# An antibody Fv against a Bacteroidota ABC transporter ATPase

The starting design is an antibody Fv that sits across helices and loops of its target, an ABC transporter ATPase from Bacteroidota, possibly one domain of it. All structures and binding outcomes here are computed predictions, not assay results.

Target: MFPTLTGNGRIWIYVANRPLTETESLTIQERLSVFCENWAAHGNQLTAEFVIFHNQLLVLGVDEEVEAASGCSIDQTSAIFRQIDKEMNLDLFNRMNLAFLDEDKVRLVQLPEITQAFRVGIIHPQSTFLDNTIGVLSDLRIRWQVPFEKSWAFKRVKSLESS

Starting design: VH: EVQLQESGAELMKPGASVKISCKATGYTLTDDDMEWIKQRPGHSLEWIGEIYPDIGLGYYNEKVKGKVTFTADASSNTAYMQLSSLTSEDSAVYYCARDDDDSDYWGQGTTLTVSS VL: DIELTQSPATLSVTPGDSVSLSCRASQSVDNFLHWYQQKSHESPRLLIKYASKSVSGIPSRFSGSGSGTDFTLSINSVETEDFGVYFCQQDFKLPYTFGGGTKLDIK

Structure prediction before any mutation:
Amino acid sequence: MFPTLTGNGRIWIYVANRPLTETESLTIQERLSVFCENWAAHGNQLTAEFVIFHNQLLVLGVDEEVEAASGCSIDQTSAIFRQIDKEMNLDLFNRMNLAFLDEDKVRLVQLPEITQAFRVGIIHPQSTFLDNTIGVLSDLRIRWQVPFEKSWAFKRVKSLESS
Amino acid sequence: EVQLQESGAELMKPGASVKISCKATGYTLTDDDMEWIKQRPGHSLEWIGEIYPDIGLGYYNEKVKGKVTFTADASSNTAYMQLSSLTSEDSAVYYCARDDDDSDYWGQGTTLTVSS
Amino acid sequence: DIELTQSPATLSVTPGDSVSLSCRASQSVDNFLHWYQQKSHESPRLLIKYASKSVSGIPSRFSGSGSGTDFTLSINSVETEDFGVYFCQQDFKLPYTFGGGTKLDIK
């Protein structure tokens, strides 16, 4: 993912509350492609890429080797994703939506329901957890997909004393 | 021994805002979730939501989106619930409660009265 | 939202009687059903967790049974300190919800 960016590139990951329709995917890809072409800081073009992963994860990356993103340019990333979120009702800014990868499909579990999902067997210790809290491309390449039992989220599963 | 101590009763006017505190003793606030529950007179209990103090996130019942905000202060070991744009429907007892594997711990309740 | 329907609304008994309180969910909550007791002017107190798991410090006369949609709280030989309101609560699906309560009164 992002073969033209360096490993110290900065990333943002947003997860939609549902799979995108074909029209939504095309619209988002077009808007973010234009955003990346015009995205600048301190008067200089930023080197950025955008990808939709499994039709549900929106991932934006920027290479900061030549030009670092500014506070103003970072605010622009929030603005475009908030506009998309408002138009399509994707709940992109809900950090409680935890993403798991079940084969090639994204399964969401809201953090308050993590124990329930675990106990009924929707997720299990070896389930693939997508750690969407990462912010650097090198981390995305090596620790984005981890076993649930090794993730930060696993410690929030309440005691397994009951059946 | 775990205890949750809530702030005292509040008498408020419609349209105001109020902040209810829940001070934890006997454990570190950031080690566990905290729930907030509402009980109007003569009604059952209503789940407002929960805060995850270690990551500063709150999950809110859809019914209270835009009215309620959860915060926590690790240095004082205290959680807070702020209610805005108060109406008479907000008159209730408000509880904080610790979600624990073996048992529950509840605050003593904060009575909020909203009257014109 | 999952609706929890408790019955009866009020139950009048003499100390020493054995009673059963019912809670029915509008859809399955698996065993994610918990029972609370609330006495007048007090905070709720957890009695039974996960339908039937006993809670530390709760007298053994309290027991729970059921799964899915139909749940029962049983009190074997009611004592005078047991009078109050009993609530069931589910935390299987958001938003978490409580039943309307059963008031246990002295006859």
């Amino acid at each position: 993912m992002f073969p033209t960016l360096t490993g110290n590139g900065r990333i943002w990951i947003y997860v939609a509350n549902r799979p995108l329709t074909e029209t939504e995917s095309l619209t988002i890809q077009e808007r973010l492609s234009v955003f990346c072409e015009n995205w600048a800081a301190h008067g200089n073009q930023l080197t950025a890429e955008f990808v939709i992963f499994h039709n549900q994860l929106l991932v934006l990356g920027v290479d900061e080797e030549v030009e670092a993103a500014s506070g103003c340019s970072i605010d622009q990333t929030s603005a475009i994703f908030r506009q998309i979120d408002k138009e399509m009702n994707l709940d992109l800014f809900n950090r409680m939506n935890l993403a798991f990868l079940d084969e090639d499909k994204v399964r969401l579990v809201q953090l308050p329901e993590i124990t329930q999902a675990f106990r009924v067997g929707i997720i299990h210790p070896q389930s693939t957890f997508l750690d969407n809290t990462i912010g650097v491309l090198s981390d995305l390449r090596i620790r984005w997909q981890v076993p649930f039992e090794k993730s930060w989220a696993f410690k929030r599963v309440k005691s397994l004393e009951s059946s | 021994e775990v205890q949750l101590q809530e702030s005292g009763a509040e008498l408020m006017k419609p349209g105001a805002s109020v902040k209810i505190s829940c001070k934890a003793t006997g454990y570190t606030l950031t080690d566990d979730d905290m729930e907030w529950i509402k009980q109007r007179p003569g009604h059952s209990l209503e789940w407002i939501g929960e805060i995850y103090p270690d990551i500063g996130l709150g999950y809110y019942n859809e019914k209270v989106k835009g009215k309620v905000t959860f915060t926590a202060d690790a240095s004082s070991n205290t959680a807070y619930m702020q209610l805005s744009s108060l109406t008479s429907e907000d008159s209730a007892v408000y509880y904080c409660a610790r979600d624990d594997d073996d048992s529950d711990y509840w605050g003593q309740g904060t009575t909020l009265t909203v009257s014109s | 939202d999952i609706e929890l329907t408790q019955s009866p609304a009020t139950l009048s008994v003499t100390p020493g009687d054995s009673v059963s309180l019912s809670c029915r969910a509008s859809q399955s909550v698996d065993n994610f059903l918990h029972w609370y007791q609330q006495k007048s002017h007090e905070s709720p107190r957890l009695l039974i967790k996960y339908a039937s798991k006993s809670v530390s410090g709760i007298p053994s006369r309290f027991s729970g049974s059921g799964s899915g949609t139909d749940f029962t709280l049983s009190i074997n030989s009611v004592e005078t300190e047991d009078f109050g309101v009993y609530f069931c609560q589910q935390d299987f699906k958001l938003p978490y919800t409580f039943g309307g309560g059963t008031k246990l009164d002295i006859k």

Numbering runs sequentially along each chain, without an antibody scheme. Heavy-chain Tyr52, Leu57 and Tyr59 gather around target Met96, while heavy-chain aspartates pair with target Arg156 and Lys158. The light chain lies along the target from Gln110 to Val120. Each trial is compared with the parent sequence, the best design so far.

## CDR-H2 and the light-chain loops

Trial 1 changes heavy-chain Asp54 to Asn and Gly58 to Asp, both in CDR-H2. Asp54 forms a salt bridge with target Arg156, and Gly58 grazes target Met96. The pair is expected to reduce affinity sharply. No reliable binding pose emerges, perhaps because the salt bridge is lost or the loop needs glycine's flexibility.

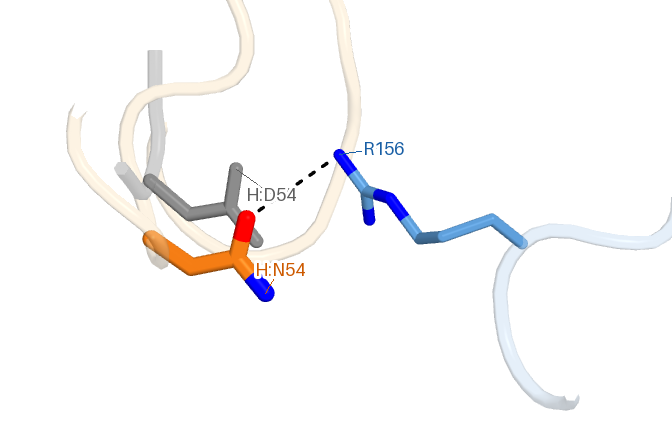
Heavy-chain Asp54 (gray) to Asn (orange), with target Arg156 in blue. Dashes in these pictures mark polar contacts in a single prediction; the description keeps to bonds found in a majority of the models.

Trial 2 takes light-chain Asp30 to Lys in CDR-L1 and Lys93 to Tyr in CDR-L3. The old residues only brush target Val120 and Glu113, respectively. The substitutions are predicted to be helpful, and both are carried forward. Lys30 remains peripheral, while Tyr93 rests against target Gln116. The pose shifts, and heavy-chain Asp33 switches its salt bridge from target Lys158 to Arg156. The ring may offer better packing, though neither substitution can be credited alone.

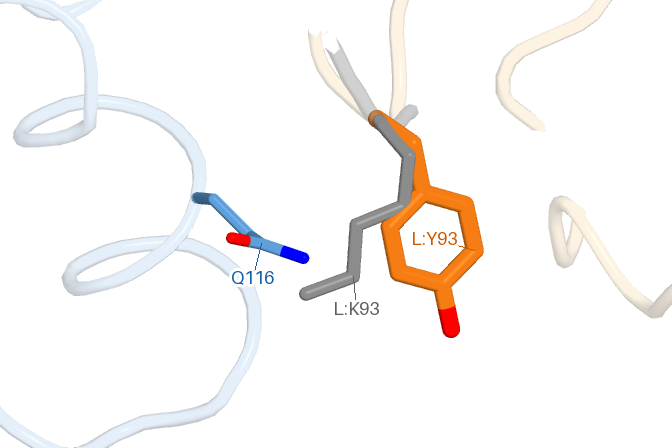
Light-chain Lys93 to Tyr beside target Gln116, with the old binder laid onto the new pose.

In trial 3, heavy-chain Tyr52 goes to Phe and light-chain Tyr96 to Ile. Tyr52 lies against target Met96 and Leu111, while Tyr96 just reaches target Lys158. A large loss of affinity is expected. The Fv cannot be placed with confidence, so the cause could be the missing hydroxyl, the missing ring or both.

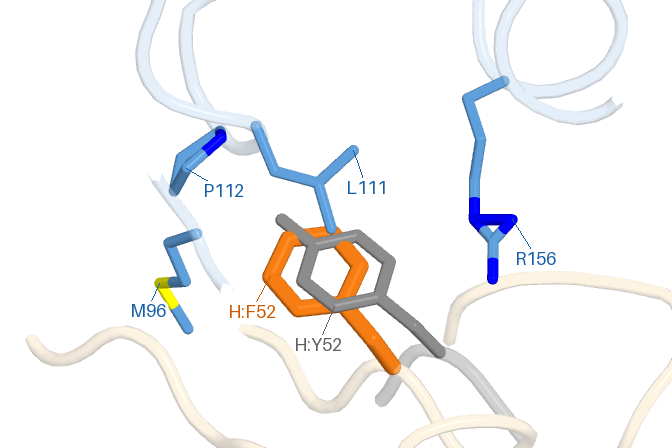
Heavy-chain Tyr52 to Phe, with target Met96, Leu111, Pro112 and Arg156.

Trial 4 combines heavy-chain Asp31 to Glu, in CDR-H1, with light-chain Leu94 to Tyr. Asp31 skims target Lys155, and Leu94 presses on target Pro112. The combination is predicted to be very harmful. No dependable pose remains. Tyrosine may be too bulky beside the proline, although the longer acid could also contribute.

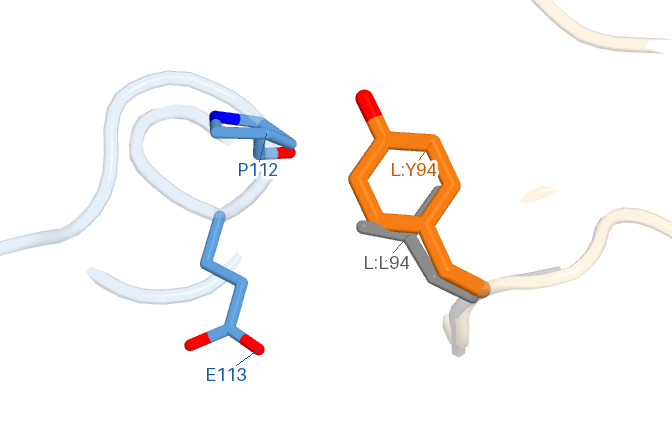
Light-chain Leu94 to Tyr near target Pro112 and Glu113, with the variant laid onto the parent's pose.

## The CDR-H2 tip and supporting positions

Trial 5 changes heavy-chain Ile55 to Trp and light-chain Phe32 to Glu. Ile55 makes a backbone hydrogen bond to target Arg95, and Phe32 lies against target Arg119. Affinity is expected to fall steeply. With no convincing pose to inspect, crowding by tryptophan and loss of the phenylalanine's packing are both plausible.

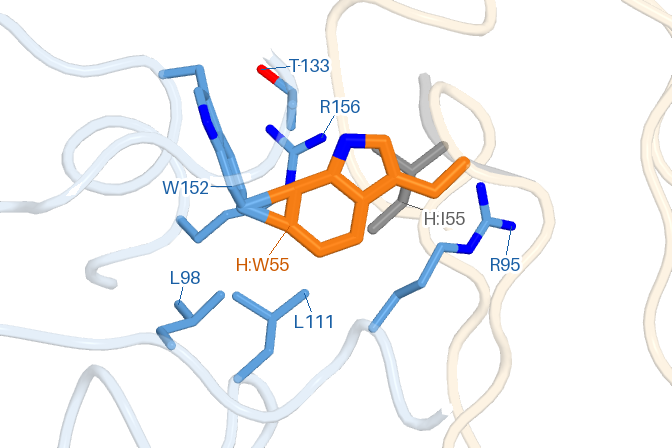
Heavy-chain Ile55 to Trp among target residues including Arg95, Trp152 and Arg156.

Trial 6 instead takes heavy-chain Ile55 to Leu, beside target Arg95, along with heavy-chain Asp99 to Leu, at a CDR-H3 position without lasting target contact. This is expected to enhance affinity, and both substitutions join the parent sequence. Leu55 keeps the backbone bond and adds packing against target Trp152 and Arg156, while Leu99 finds no steady partner. Leucine's branching may fit better at position 55, but removing the charge at 99 could also matter.

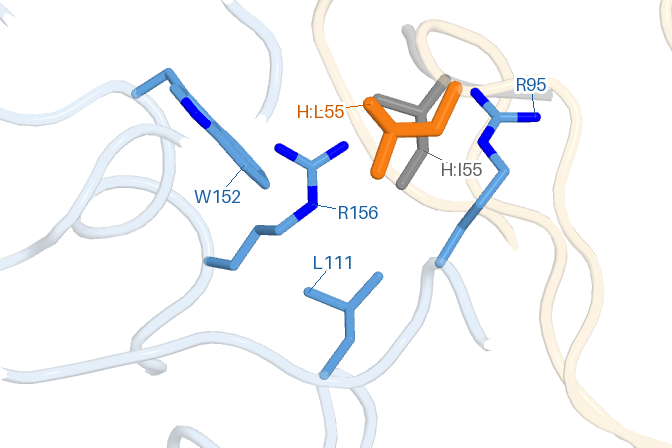
Heavy-chain Ile55 to Leu, with target Arg95, Leu111, Trp152 and Arg156.

Trial 7 shortens heavy-chain Glu50 to Asp and returns light-chain Lys30 to Asp. The old residues have only glancing contact with target Pro112 and Val120, respectively. The pair is predicted to be harmful. Those contacts persist, but despite gains elsewhere, light-chain Asp91 loses its bonds to target Arg119 and heavy-chain Leu55 its bond to target Arg95. The effect therefore seems indirect.

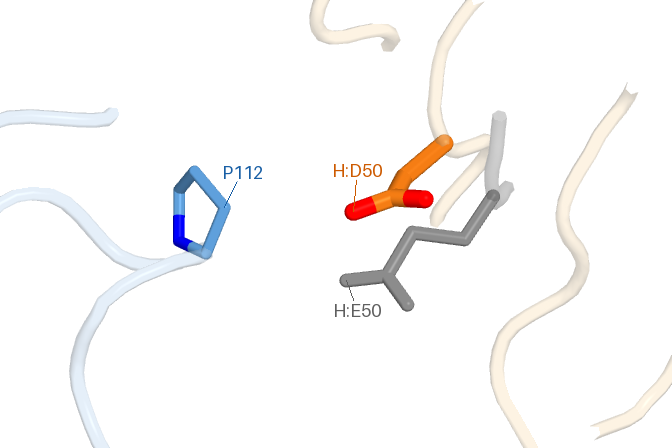
Heavy-chain Glu50 to Asp beside target Pro112.

Trial 8 changes heavy-chain Glu35 to Pro and Leu55 to Pro. Glu35 scarcely meets target Lys158, whereas Leu55 engages target Arg95, Trp152 and Arg156. The prolines are expected to reduce affinity greatly. No reliable pose is found. Proline restricts the backbone and lacks an amide hydrogen, so either could distort the binding surface.

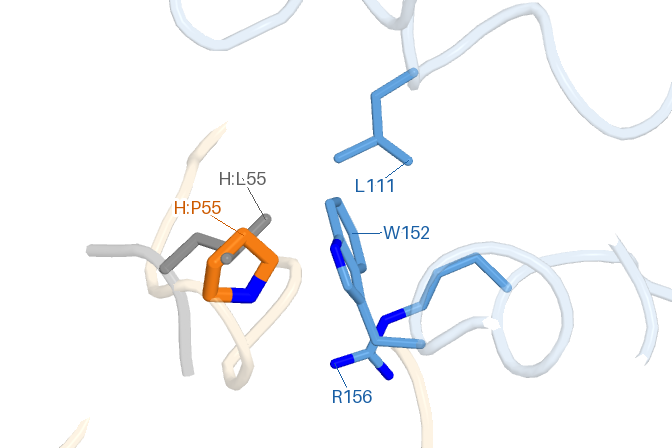
Heavy-chain Leu55 to Pro, with target Leu111, Trp152 and Arg156.

## Around target Pro112 and Arg156

Trial 9 changes only heavy-chain Tyr59 to Leu, replacing a ring that spans target Met96 and Pro112. It is predicted to be very harmful. Leucine keeps the proline contact but loses the methionine, suggesting that this site needs the ring's reach as well as its hydrophobicity.

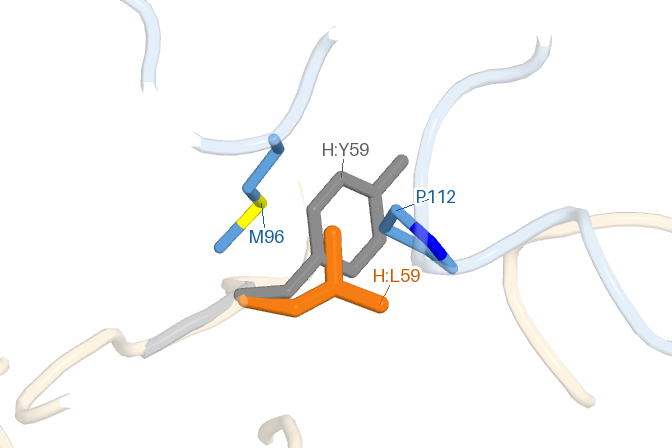
Heavy-chain Tyr59 to Leu, with target Met96 and Pro112.

Trial 10 pairs heavy-chain Asp33 to Tyr with light-chain Lys53 to Gly, in CDR-L2. Asp33 forms a salt bridge with target Arg156, and Lys53 brushes target Glu161. Reduced affinity is expected. Tyr33 leans on target Lys158, Gly53 has no stable contact, and heavy-chain Asp54 loses a salt bridge to target Lys155. The new contacts probably fail to repay the lost charge pairing.

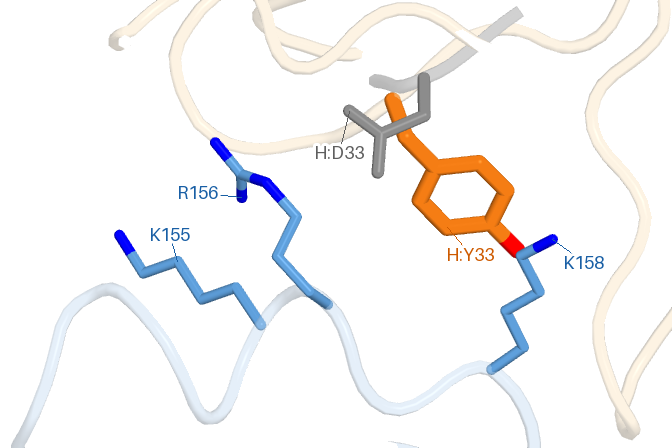
Heavy-chain Asp33 to Tyr, with target Lys155, Arg156 and Lys158.

Trial 11 takes light-chain Leu94 to Lys, where leucine rests on target Pro112 and Glu113. The substitution is predicted to be helpful and is kept. Lysine still packs against Pro112 and also hydrogen-bonds to its backbone, while heavy-chain Tyr52 gains contact with the same proline. A slender chain ending in a hydrogen-bond donor seems to suit a space where the tyrosine of trial 4 may not fit.

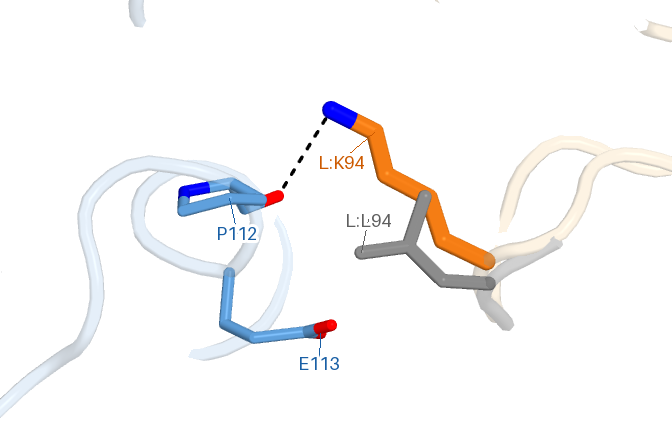
Light-chain Leu94 to Lys, with target Pro112 and Glu113.

## The target's helices and the neighbouring hydrophobic patch

Trial 12 changes light-chain Phe32 to Tyr and Tyr93 to Asn. Phe32 touches target Arg119 and Leu160, and Tyr93 touches target Gln116. The pair is predicted to be harmless but no real gain, so the parent sequence stays. Tyr32 retains only the Arg119 contact, and Asn93 hydrogen-bonds to Gln116, possibly compensating for lost packing.

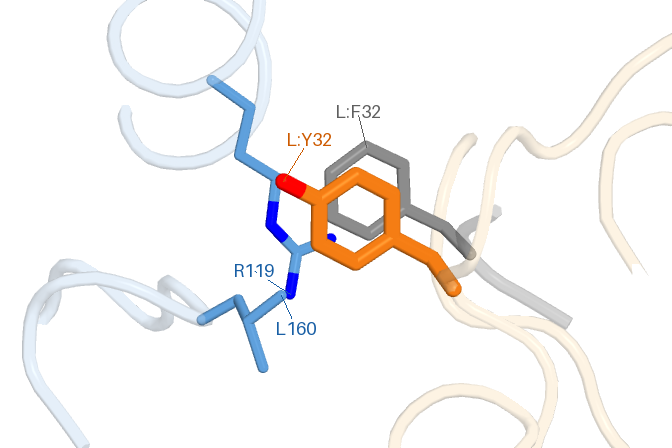
Light-chain Phe32 to Tyr, with target Arg119 and Leu160.

In trial 13, heavy-chain Asp54 goes to Gly. The aspartate forms salt bridges with target Lys155 and Arg156. Its removal is expected to reduce affinity severely. Glycine hardly reaches Arg156, and several other heavy-chain contacts fall away. Together with trial 1, this points to a need for negative charge here, though glycine may also loosen the loop.

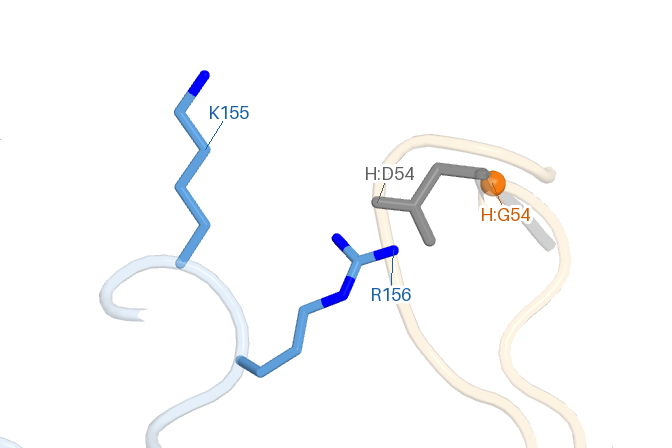
Heavy-chain Asp54 to Gly, with target Lys155 and Arg156.

Trial 14 combines light-chain Phe32 to Tyr with Phe92 to Asn. Phe32 meets target Arg119 and Leu160, while Phe92 covers target Gln116, Arg119 and Val120. Predicted affinity is about unchanged, and neither is kept. Tyr32 holds on to Arg119, but Asn92 only skims Gln116 and Arg119, suggesting that the lost packing contributes little.

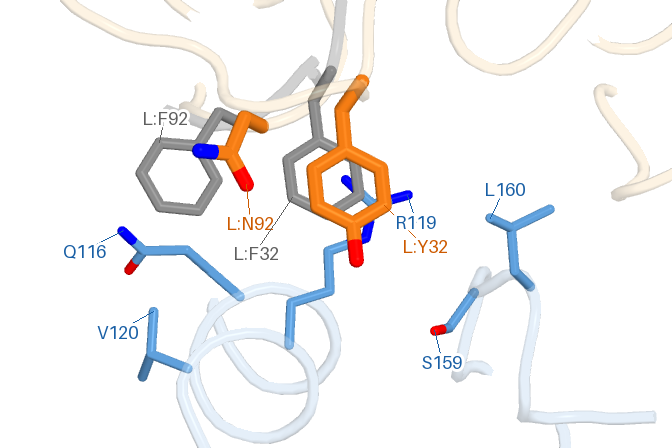
Light-chain Phe92 to Asn and Phe32 to Tyr, with target Gln116, Arg119, Val120, Ser159 and Leu160.

Trial 15 changes light-chain Phe92 to Asn alone, removing the ring from target Gln116, Arg119 and Val120. It is predicted to be neutral, leaving the parent sequence in place. Asn92 again makes only faint contact. The ring appears dispensable, which its broad contact does not explain.

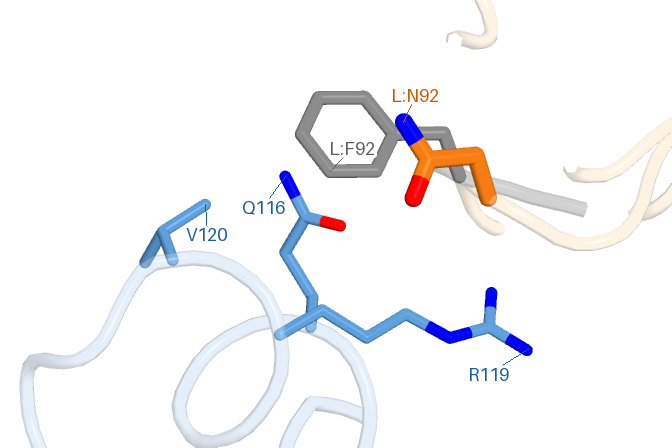
Light-chain Phe92 to Asn, with target Gln116, Arg119 and Val120.

Trial 16 takes heavy-chain Tyr52 to Lys, where the ring nestles against target Met96, Leu111 and Pro112. The substitution is predicted to be highly harmful. No trustworthy pose results. Lysine probably covers this nonpolar patch poorly, and it would bring positive charge near target Arg156.

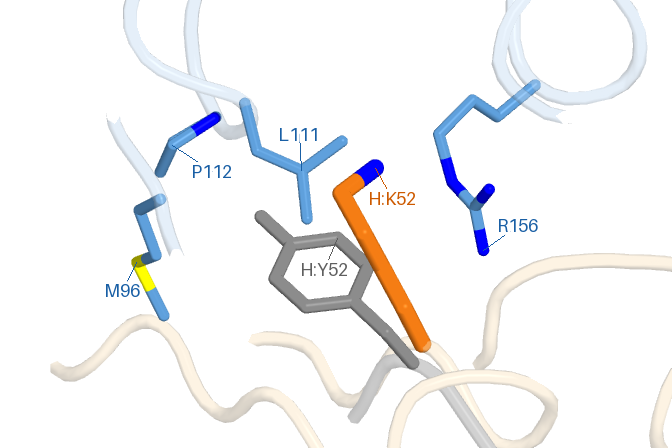
Heavy-chain Tyr52 to Lys near target Met96, Leu111, Pro112 and Arg156, with the variant laid onto the parent's pose.

## The whole interface

The best design comes from trial 11 and is predicted to bind far better than the start, in a confidently modelled pose. It carries heavy-chain Leu55 and Leu99 and light-chain Lys30, Tyr93 and Lys94.

Final design: VH: EVQLQESGAELMKPGASVKISCKATGYTLTDDDMEWIKQRPGHSLEWIGEIYPDLGLGYYNEKVKGKVTFTADASSNTAYMQLSSLTSEDSAVYYCARLDDDSDYWGQGTTLTVSS VL: DIELTQSPATLSVTPGDSVSLSCRASQSVKNFLHWYQQKSHESPRLLIKYASKSVSGIPSRFSGSGSGTDFTLSINSVETEDFGVYFCQQDFYKPYTFGGGTKLDIK

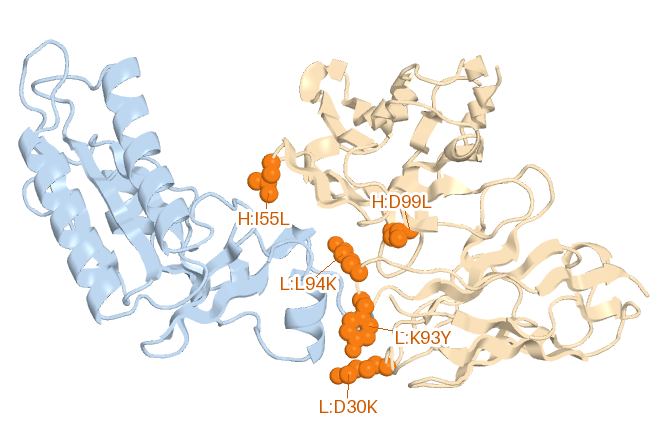
The final complex, with the target pale blue, the binder pale orange and side chains that differ from the start as orange spheres.

The predictions favor aromatic packing next to charge pairing. Heavy-chain Tyr52 and Tyr59 cover the target's patch of Met96, Leu111 and Pro112. Heavy-chain aspartates at 32, 33, 54 and 100 meet target Lys155, Arg156 and Lys158, with the clearest evidence for Asp54. Lysine is favored at light-chain 94, where it reaches the backbone of target Pro112. Heavy-chain Leu55 against target Trp152 and light-chain Tyr93 against target Gln116 are supported only as members of pairs.

Light-chain positions 32, 92 and 93 tolerate some polar replacements. The predictions argue against replacing either heavy-chain tyrosine with a nonaromatic residue or removing the acids that face the target's basic cluster. Less certainly, they also disfavor bulky rings at heavy-chain 55 or light-chain 94, and proline at heavy-chain 35 or 55.